Substitutions in an antibody Fv directed at ribosome hibernation promoting factor

The target was ribosome hibernation promoting factor from Planctomycetota, possibly a single domain of it: MLFTITGKHLDVTEAMKAHAEEKTAKLPRYFDGINQVEVVIEGNEGGRTSVEIIARGEHNNIFIAKEAGDDTYACIDIVVHKLQRQLRKKKQKQRNNKHIPGPSAAGIPPESEEEVA

The starting Fv comprised heavy-chain (HC) and light-chain (LC) variable domains: VH: QVQLVQSGAEVKKPGSSVKVSCKASGYTFTSHDISWVRQAPGQGLEYLGIILIYGTQTNYNEKFKGRVTITADKSTSTAYMELSSLRSEDTAVYYCARTGNVSSDDGPGMDVWGQGTMVTVSS VL: DVVMTQSPLSLPVTLGQPASISCRSSQSLLSSDGDNYLYWFQQRPGQSPRRLIYKASNRASGVPDRFSGSGSGTDFTLKISRVEAEDVGVYYCMQLRSMLFTFGQGTKLEIK

Structure prediction before any mutation:
Amino acid sequence: MLFTITGKHLDVTEAMKAHAEEKTAKLPRYFDGINQVEVVIEGNEGGRTSVEIIARGEHNNIFIAKEAGDDTYACIDIVVHKLQRQLRKKKQKQRNNKHIPGPSAAGIPPESEEEVA
Amino acid sequence: QVQLVQSGAEVKKPGSSVKVSCKASGYTFTSHDISWVRQAPGQGLEYLGIILIYGTQTNYNEKFKGRVTITADKSTSTAYMELSSLRSEDTAVYYCARTGNVSSDDGPGMDVWGQGTMVTVSS
Amino acid sequence: DVVMTQSPLSLPVTLGQPASISCRSSQSLLSSDGDNYLYWFQQRPGQSPRRLIYKASNRASGVPDRFSGSGSGTDFTLKISRVEAEDVGVYYCMQLRSMLFTFGQGTKLEIK
Repeated sequence: MLFTITGKHLDVTEAMKAHAEEKTAKLPRYFDGINQVEVVIEGNEGGRTSVEIIARGEHNNIFIAKEAGDDTYACIDIVVHKLQRQLRKKKQKQRNNKHIPGPSAAGIPPESEEEVA
Repeated sequence: QVQLVQSGAEVKKPGSSVKVSCKASGYTFTSHDISWVRQAPGQGLEYLGIILIYGTQTNYNEKFKGRVTITADKSTSTAYMELSSLRSEDTAVYYCARTGNVSSDDGPGMDVWGQGTMVTVSS
Repeated sequence: DVVMTQSPLSLPVTLGQPASISCRSSQSLLSSDGDNYLYWFQQRPGQSPRRLIYKASNRASGVPDRFSGSGSGTDFTLKISRVEAEDVGVYYCMQLRSMLFTFGQGTKLEIK
């Protein structure tokens, strides 16, 4: 899996990189088509950060999540958890579609909707 | 010149706390992290934890969970390590080290170390 | 935790002879960026540690060229081509590939 990390308005430290790479390395366990992860950490006023992670997989699957806060390590953890949920939902929908021939069920929202916490 | 200057040696009784300071100079304090490492007499290096200076976020070695607190003051470019509930096994030299960033001109890693602070815990 | 294991722990060497120190990690230190996040430090008697090698094979500024690092994945080596009296001290490897940075036990280099 290809991993990249980029800083906006802050310098990415080795600790940030080590944490993000370690946590995102687990994403293929939830969707084995994932082959690329891009982490963007943006520095904001008051020492706050925002973390965005883009996971890309086979068949042009793209999963994006973000979080902002005062604790960069916690933000990374939260974003990875959000991606894990998206990946589980996509995998379940793929299994259901293979089992049920024909069009998708009417009136059901797409799998891309995030759970509000 | 990039420097890390630590506070002086301390003698403490068991059960007390110690707070070691680490003053940084010669670089942008928020561009790097500060790690803390200790070395008991005649022993190897042991990692305590790190503070991400930009947001003052910390990560600790689980071994020291609940006893170590790492802080920083951006206005004075100073990091601090406090170790509570001291025991004789905590007798060591305590070092601060700058942990590099991914684009550092001097290369990454713990590139600059403080001079060390001897902490003696005597019962 | 990533366990770092050094060998030997004690290394008596004759002046002018080569020295070699092994470091093994319990997990790969190779990042997807192609770099190994393995570092070597020297601690002379009574001094703070000094970085010698970063990312397995790169000499830090001011480090003599008789020091070299090699290896990838889980197996790494520090070599001194010709040991000098000033090389006496303890040598440590460290990994920064995984959060919770860890050191090897140290290798004490002595002149015999």

All structures and binding effects described here were predicted by computation, not measured. Residues are numbered sequentially along each chain, not by an antibody scheme.

The site centred on the target loop from H9 to T13 and the helix that follows it. The third HC loop formed backbone hydrogen bonds with target V12 and E14, while the second reached target M16, G43 to T49 and D70 to Y73. The LC lay along the helix, making polar contacts with target E14, K17, E21 and E22. Each step modified the best design so far, termed the incumbent.

Step 1 combined HC S103G, LC D33E and LC F101P. Next to the starting design, this variant was predicted to bind worse. LC D33 had formed a salt bridge with target K17, LC F101 had rested against target A15, and HC S103 had grazed target D11. The variant could not be placed reliably on the target. Glutamate keeps the charge but lengthens the side chain, and proline removes an aromatic ring and constrains the backbone, so either may have disturbed the fit. The starting design was kept.

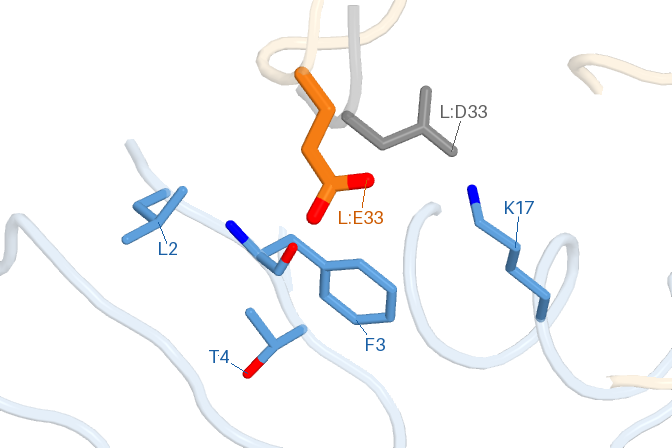
LC D33E is overlaid on the earlier pose near target L2, F3, T4 and K17, with the old side chain gray, the new one orange and target residues blue. These views use one predicted model apiece and draw its polar contacts as dashes; the description keeps to bonds found in a majority of the models.

In step 2, the HC T58V variant was expected to bind about as well as the incumbent. Threonine had only brushed target Y73, and the similarly sized valine made no persistent contact. A hydrogen bond from HC Q57 to target T72 was lost without evident cost. The substitution was not adopted.

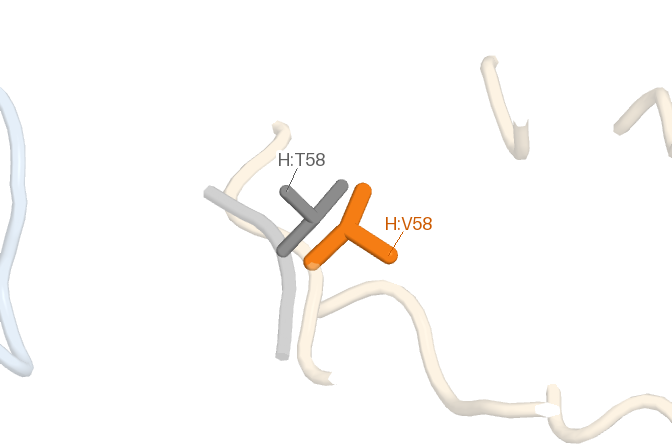
HC T58V is shown with no target residue close enough to be drawn.

Introducing HC Y54R, HC V102S and LC Y37N in step 3 lowered predicted binding. HC Y54 had lain against target L10, G43, G47 and T49 and hydrogen-bonded to the N44 backbone. HC V102 had contacted target V12 and K17, and LC Y37 had hydrogen-bonded to K17. No dependable pose emerged, and the variant was dropped. Exchanging aromatic and aliphatic groups for polar ones plausibly cost packing, although the individual effects were not separated.

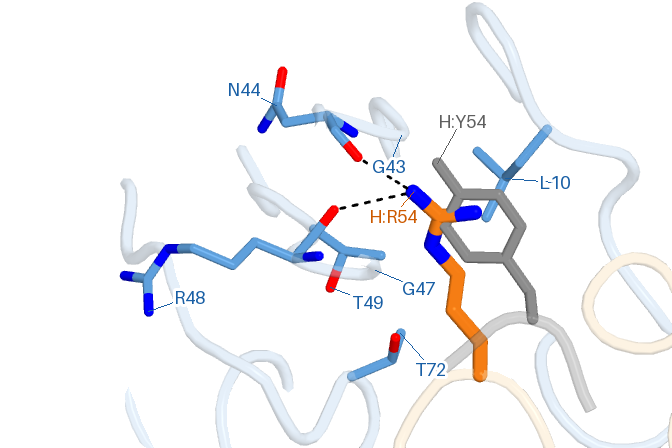
HC Y54R is shown with target L10, G43, N44, G47 and T49.

Step 4 made HC T99R, V102F and P108R, after which modelled binding was worse than that of the incumbent. HC P108 had pressed against target E14, HC T99 had scarcely reached it, and HC V102 had sat against target V12 and K17. The new contacts could not be assigned. Arginines might seem suited to a nearby glutamate, but three larger side chains may have crowded this loop. None was retained.

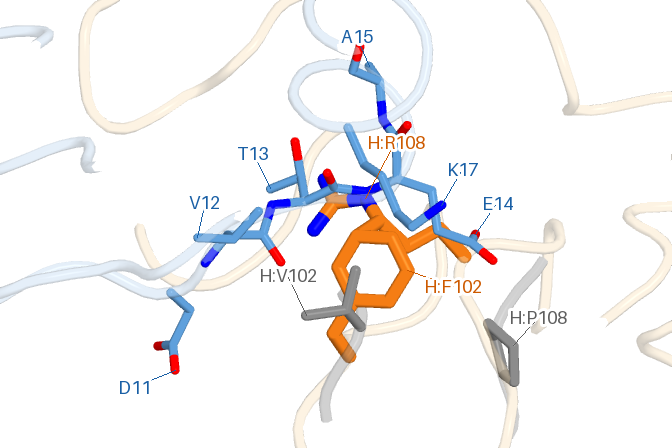
HC V102F and P108R are overlaid on the earlier pose beside target D11 to A15 and K17.

Step 5 tested HC P108G alone. Compared with the incumbent, the variant was predicted to bind far better. Proline's packing against target E14 dwindled to a marginal contact, and LC Y37 lost its hydrogen bond to target K17, so the contacts did not explain the gain. Glycine, being small and flexible, may have let the loop settle around E14 with less strain. This variant became the incumbent.

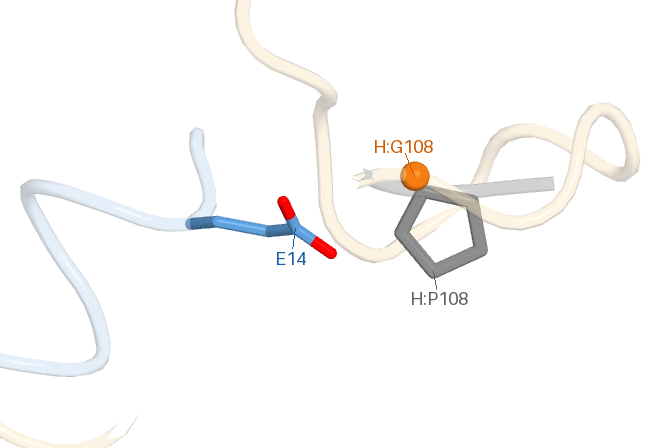
HC P108G is shown beside target E14.

In step 6, the variant carrying HC S31N and N101D was computed to bind far worse. Both original residues had contacted target D11, and their replacement left no trustworthy model of the complex. Repulsion between the new aspartate and D11 was a reasonable explanation, though a contribution from HC S31N could not be excluded. Both were discarded.

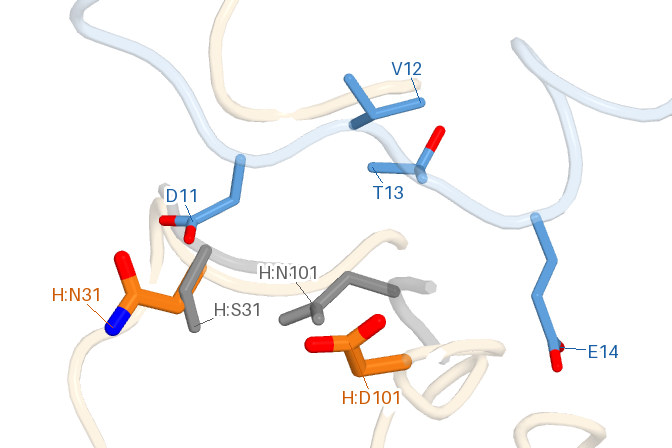
HC N101D and S31N are overlaid on the earlier pose near target D11 to E14.

Introducing HC T56S, HC N101L and LC S32G in step 7 raised predicted binding. HC L101 kept the contact with target D11 and added T13, whose methyl group offers a partner for a nonpolar side chain. LC G32 gave up serine's side-chain hydrogen bonds but bonded through its backbone to target F3 and E21. HC position 56 had no lasting contact before or after. Elsewhere, LC D33 gained packing against target K17, and HC Q57 lost a hydrogen bond to target T72. No single substitution could be credited, and all three were carried forward.

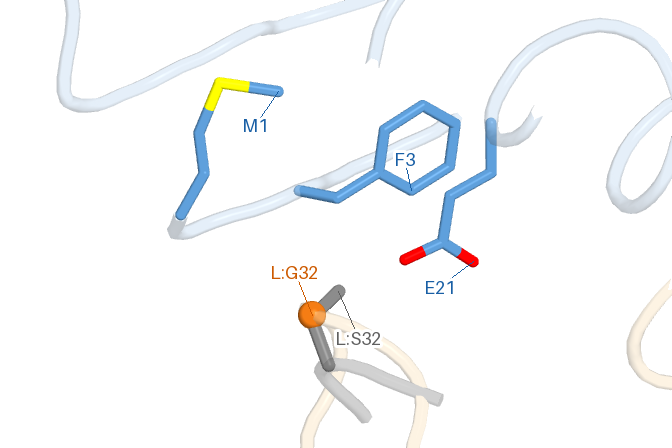
LC S32G is shown with target M1, F3 and E21.

After HC G100A, LC S31G and LC R97F in step 8, expected binding was far worse than that of the incumbent. HC G100 had shared a backbone hydrogen bond with target E14, LC S31 had hydrogen-bonded to target K17 and E21, and LC R97 had formed a salt bridge with E21. The variant's placement was uncertain. Losing polar partners for the charged helix probably mattered, and alanine's methyl group may have hindered the close backbone approach. The incumbent stood.

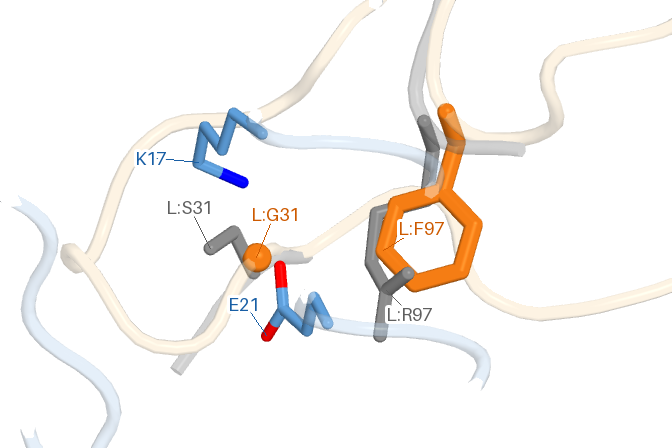
LC R97F and S31G are overlaid on the earlier pose next to target K17 and E21.

Step 9 tested LC K55V. Relative to the incumbent, this variant was predicted to bind far worse, and it was rejected. The lysine had made only glancing contact with target E14, yet no reliable pose was found without it. Direct contact did not account for so large an effect. The positive charge may have helped to accommodate E14, or the side chain may have supported neighbouring binder loops.

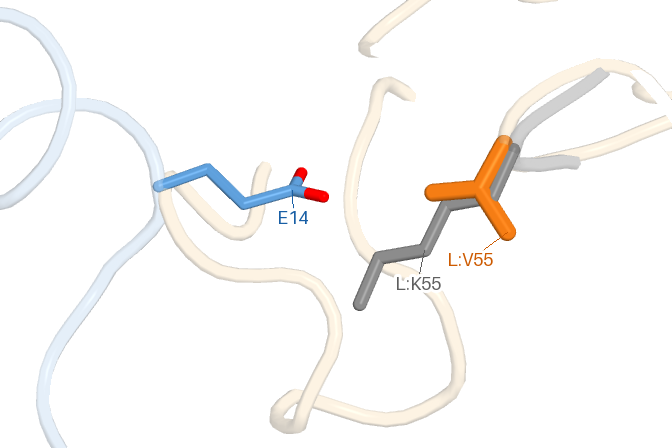
LC K55V is overlaid on the earlier pose near target E14.

In step 10, the variant with HC L101R, LC S31R and LC L96H was expected to bind far worse. HC L101 had covered target D11 and T13, LC S31 had bridged target K17 and E21, and LC L96 had leaned on target E14. The resulting complex was poorly defined. Although every substitution lay near an acidic target residue, added bulk and lost nonpolar packing may have outweighed any attraction. The incumbent was unchanged.

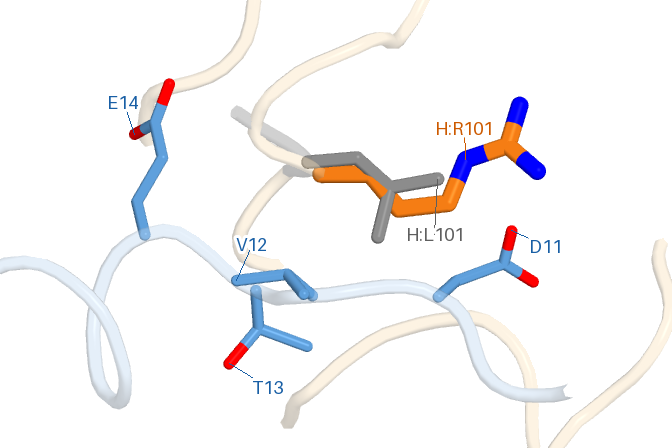
HC L101R is shown with target D11 to E14.

Introducing HC L52F and D105P in step 11 increased computed binding. HC L52 had contacted target M16 and Y73, whereas the broader phenylalanine spanned target T13, M16 and T72. HC Q57 also gained a hydrogen bond to the T72 backbone. HC position 105 made no stable target contact as either residue, so any effect of proline was presumably indirect, through loop shape or removal of a negative charge. The pair entered the incumbent.

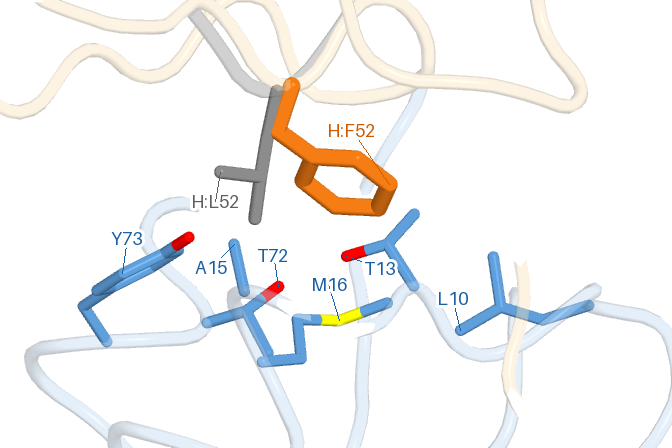
HC L52F is shown with target T13, M16, T72 and Y73.

With HC T99I in step 12, predicted binding was on par with that of the incumbent. Threonine had skimmed target E14, and isoleucine only skimmed E14 and A15. LC M99 gained contact with target A18, while HC Q57 lost its bond to the target T72 backbone. This marginal position appeared to tolerate a somewhat larger branched residue without benefit, and threonine was kept.

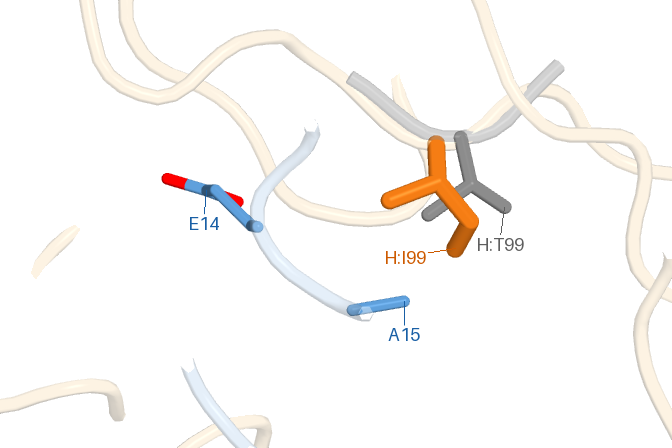
HC T99I is shown beside target E14 and A15.

Step 13 paired HC Q57L with HC L101V. Next to the incumbent, the variant was predicted to bind about equally well. Leucine at HC 57 could not reproduce glutamine's hydrogen bonds to target D70 and T72, but it lay against D71, T72 and Y73. Valine at HC 101 contacted target V12 as well as D11 and T13. Nonpolar contact may have offset the lost bonds, or those bonds may have contributed little. Neither substitution was adopted.

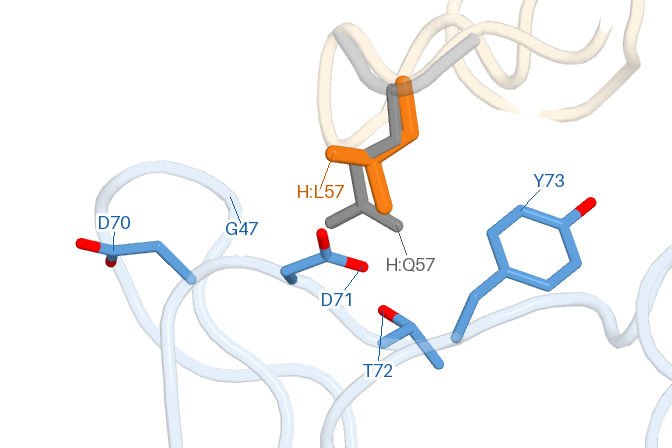
HC Q57L is shown with target G47 and D70 to Y73.

In step 14, the reversion HC F52L was expected to bind about as well as the incumbent. Leucine returned to target M16 and Y73, giving up the ring's contacts with T13 and T72. Because HC P105 was still present, this suggested that the gain in step 11 owed more to D105P than to the aromatic ring. The incumbent retained HC F52.

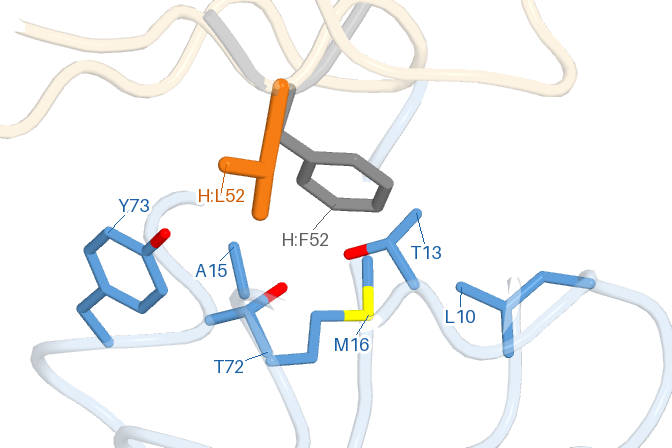
HC F52L is shown with target T13, M16, T72 and Y73.

Introducing HC V102S, LC S31N and LC R97P in step 15 sharply lowered predicted binding. HC V102 had nestled among target I5, V12, E14 and K17, LC S31 had bonded to target K17 and E21, and LC R97 had paired with E21. No credible pose was obtained. Serine offers less nonpolar surface than valine, and proline cannot form a salt bridge, so both chains may have lost useful contacts. The variant was set aside.

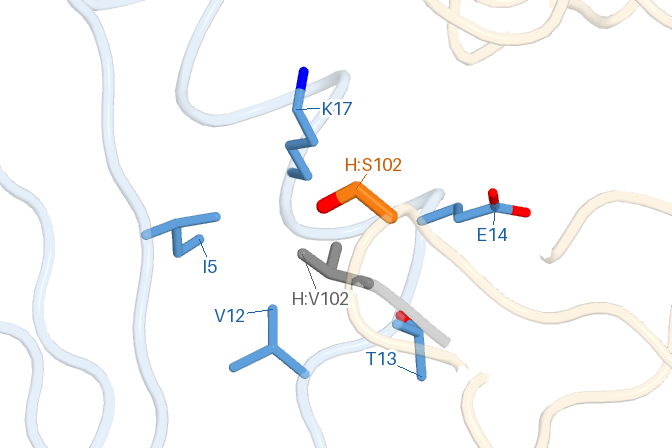
HC V102S is overlaid on the earlier pose among target I5, V12, T13, E14 and K17.

The best design overall arose in step 11 and was predicted to bind far better than the start, with a confidently modelled interface. It carried HC L52F, T56S, N101L, D105P and P108G together with LC S32G: VH: QVQLVQSGAEVKKPGSSVKVSCKASGYTFTSHDISWVRQAPGQGLEYLGIIFIYGSQTNYNEKFKGRVTITADKSTSTAYMELSSLRSEDTAVYYCARTGLVSSPDGGGMDVWGQGTMVTVSS VL: DVVMTQSPLSLPVTLGQPASISCRSSQSLLSGDGDNYLYWFQQRPGQSPRRLIYKASNRASGVPDRFSGSGSGTDFTLKISRVEAEDVGVYYCMQLRSMLFTFGQGTKLEIK

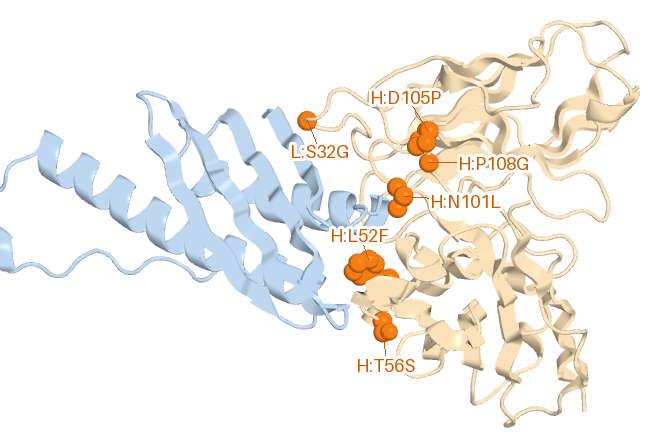
The whole final complex is shown with the target pale blue, the binder pale orange and the side chains that differ from the start as orange spheres.

Taken together, the predictions favored a third HC loop lying close along target D11 to E14. This meant glycine at HC 100 and 109 for backbone hydrogen bonds, an aliphatic residue such as leucine or valine at 101, and valine at 102. Glycine at HC 108 gave the clearest gain, and proline at 105 probably helped indirectly. In the second HC loop, position 52 accepted leucine or phenylalanine against target M16, Y54 supplied broad aromatic contact, and positions 57 and 58 appeared tolerant.

On the LC, the favored designs met target K17, E21 and E22 with the polar or charged side chains of S31, D33, R97 and S98. They also kept LC Y39, K55 and L96 near target E14, and nonpolar LC M99 and F101 against target A15. The predictions argued most directly against replacing LC K55 with valine. With less certainty, because those substitutions came in groups, they disfavored a charge of either sign at HC 101, a polar or bulky residue at HC 102, and removal of the LC S31 and R97 contacts with the target helix.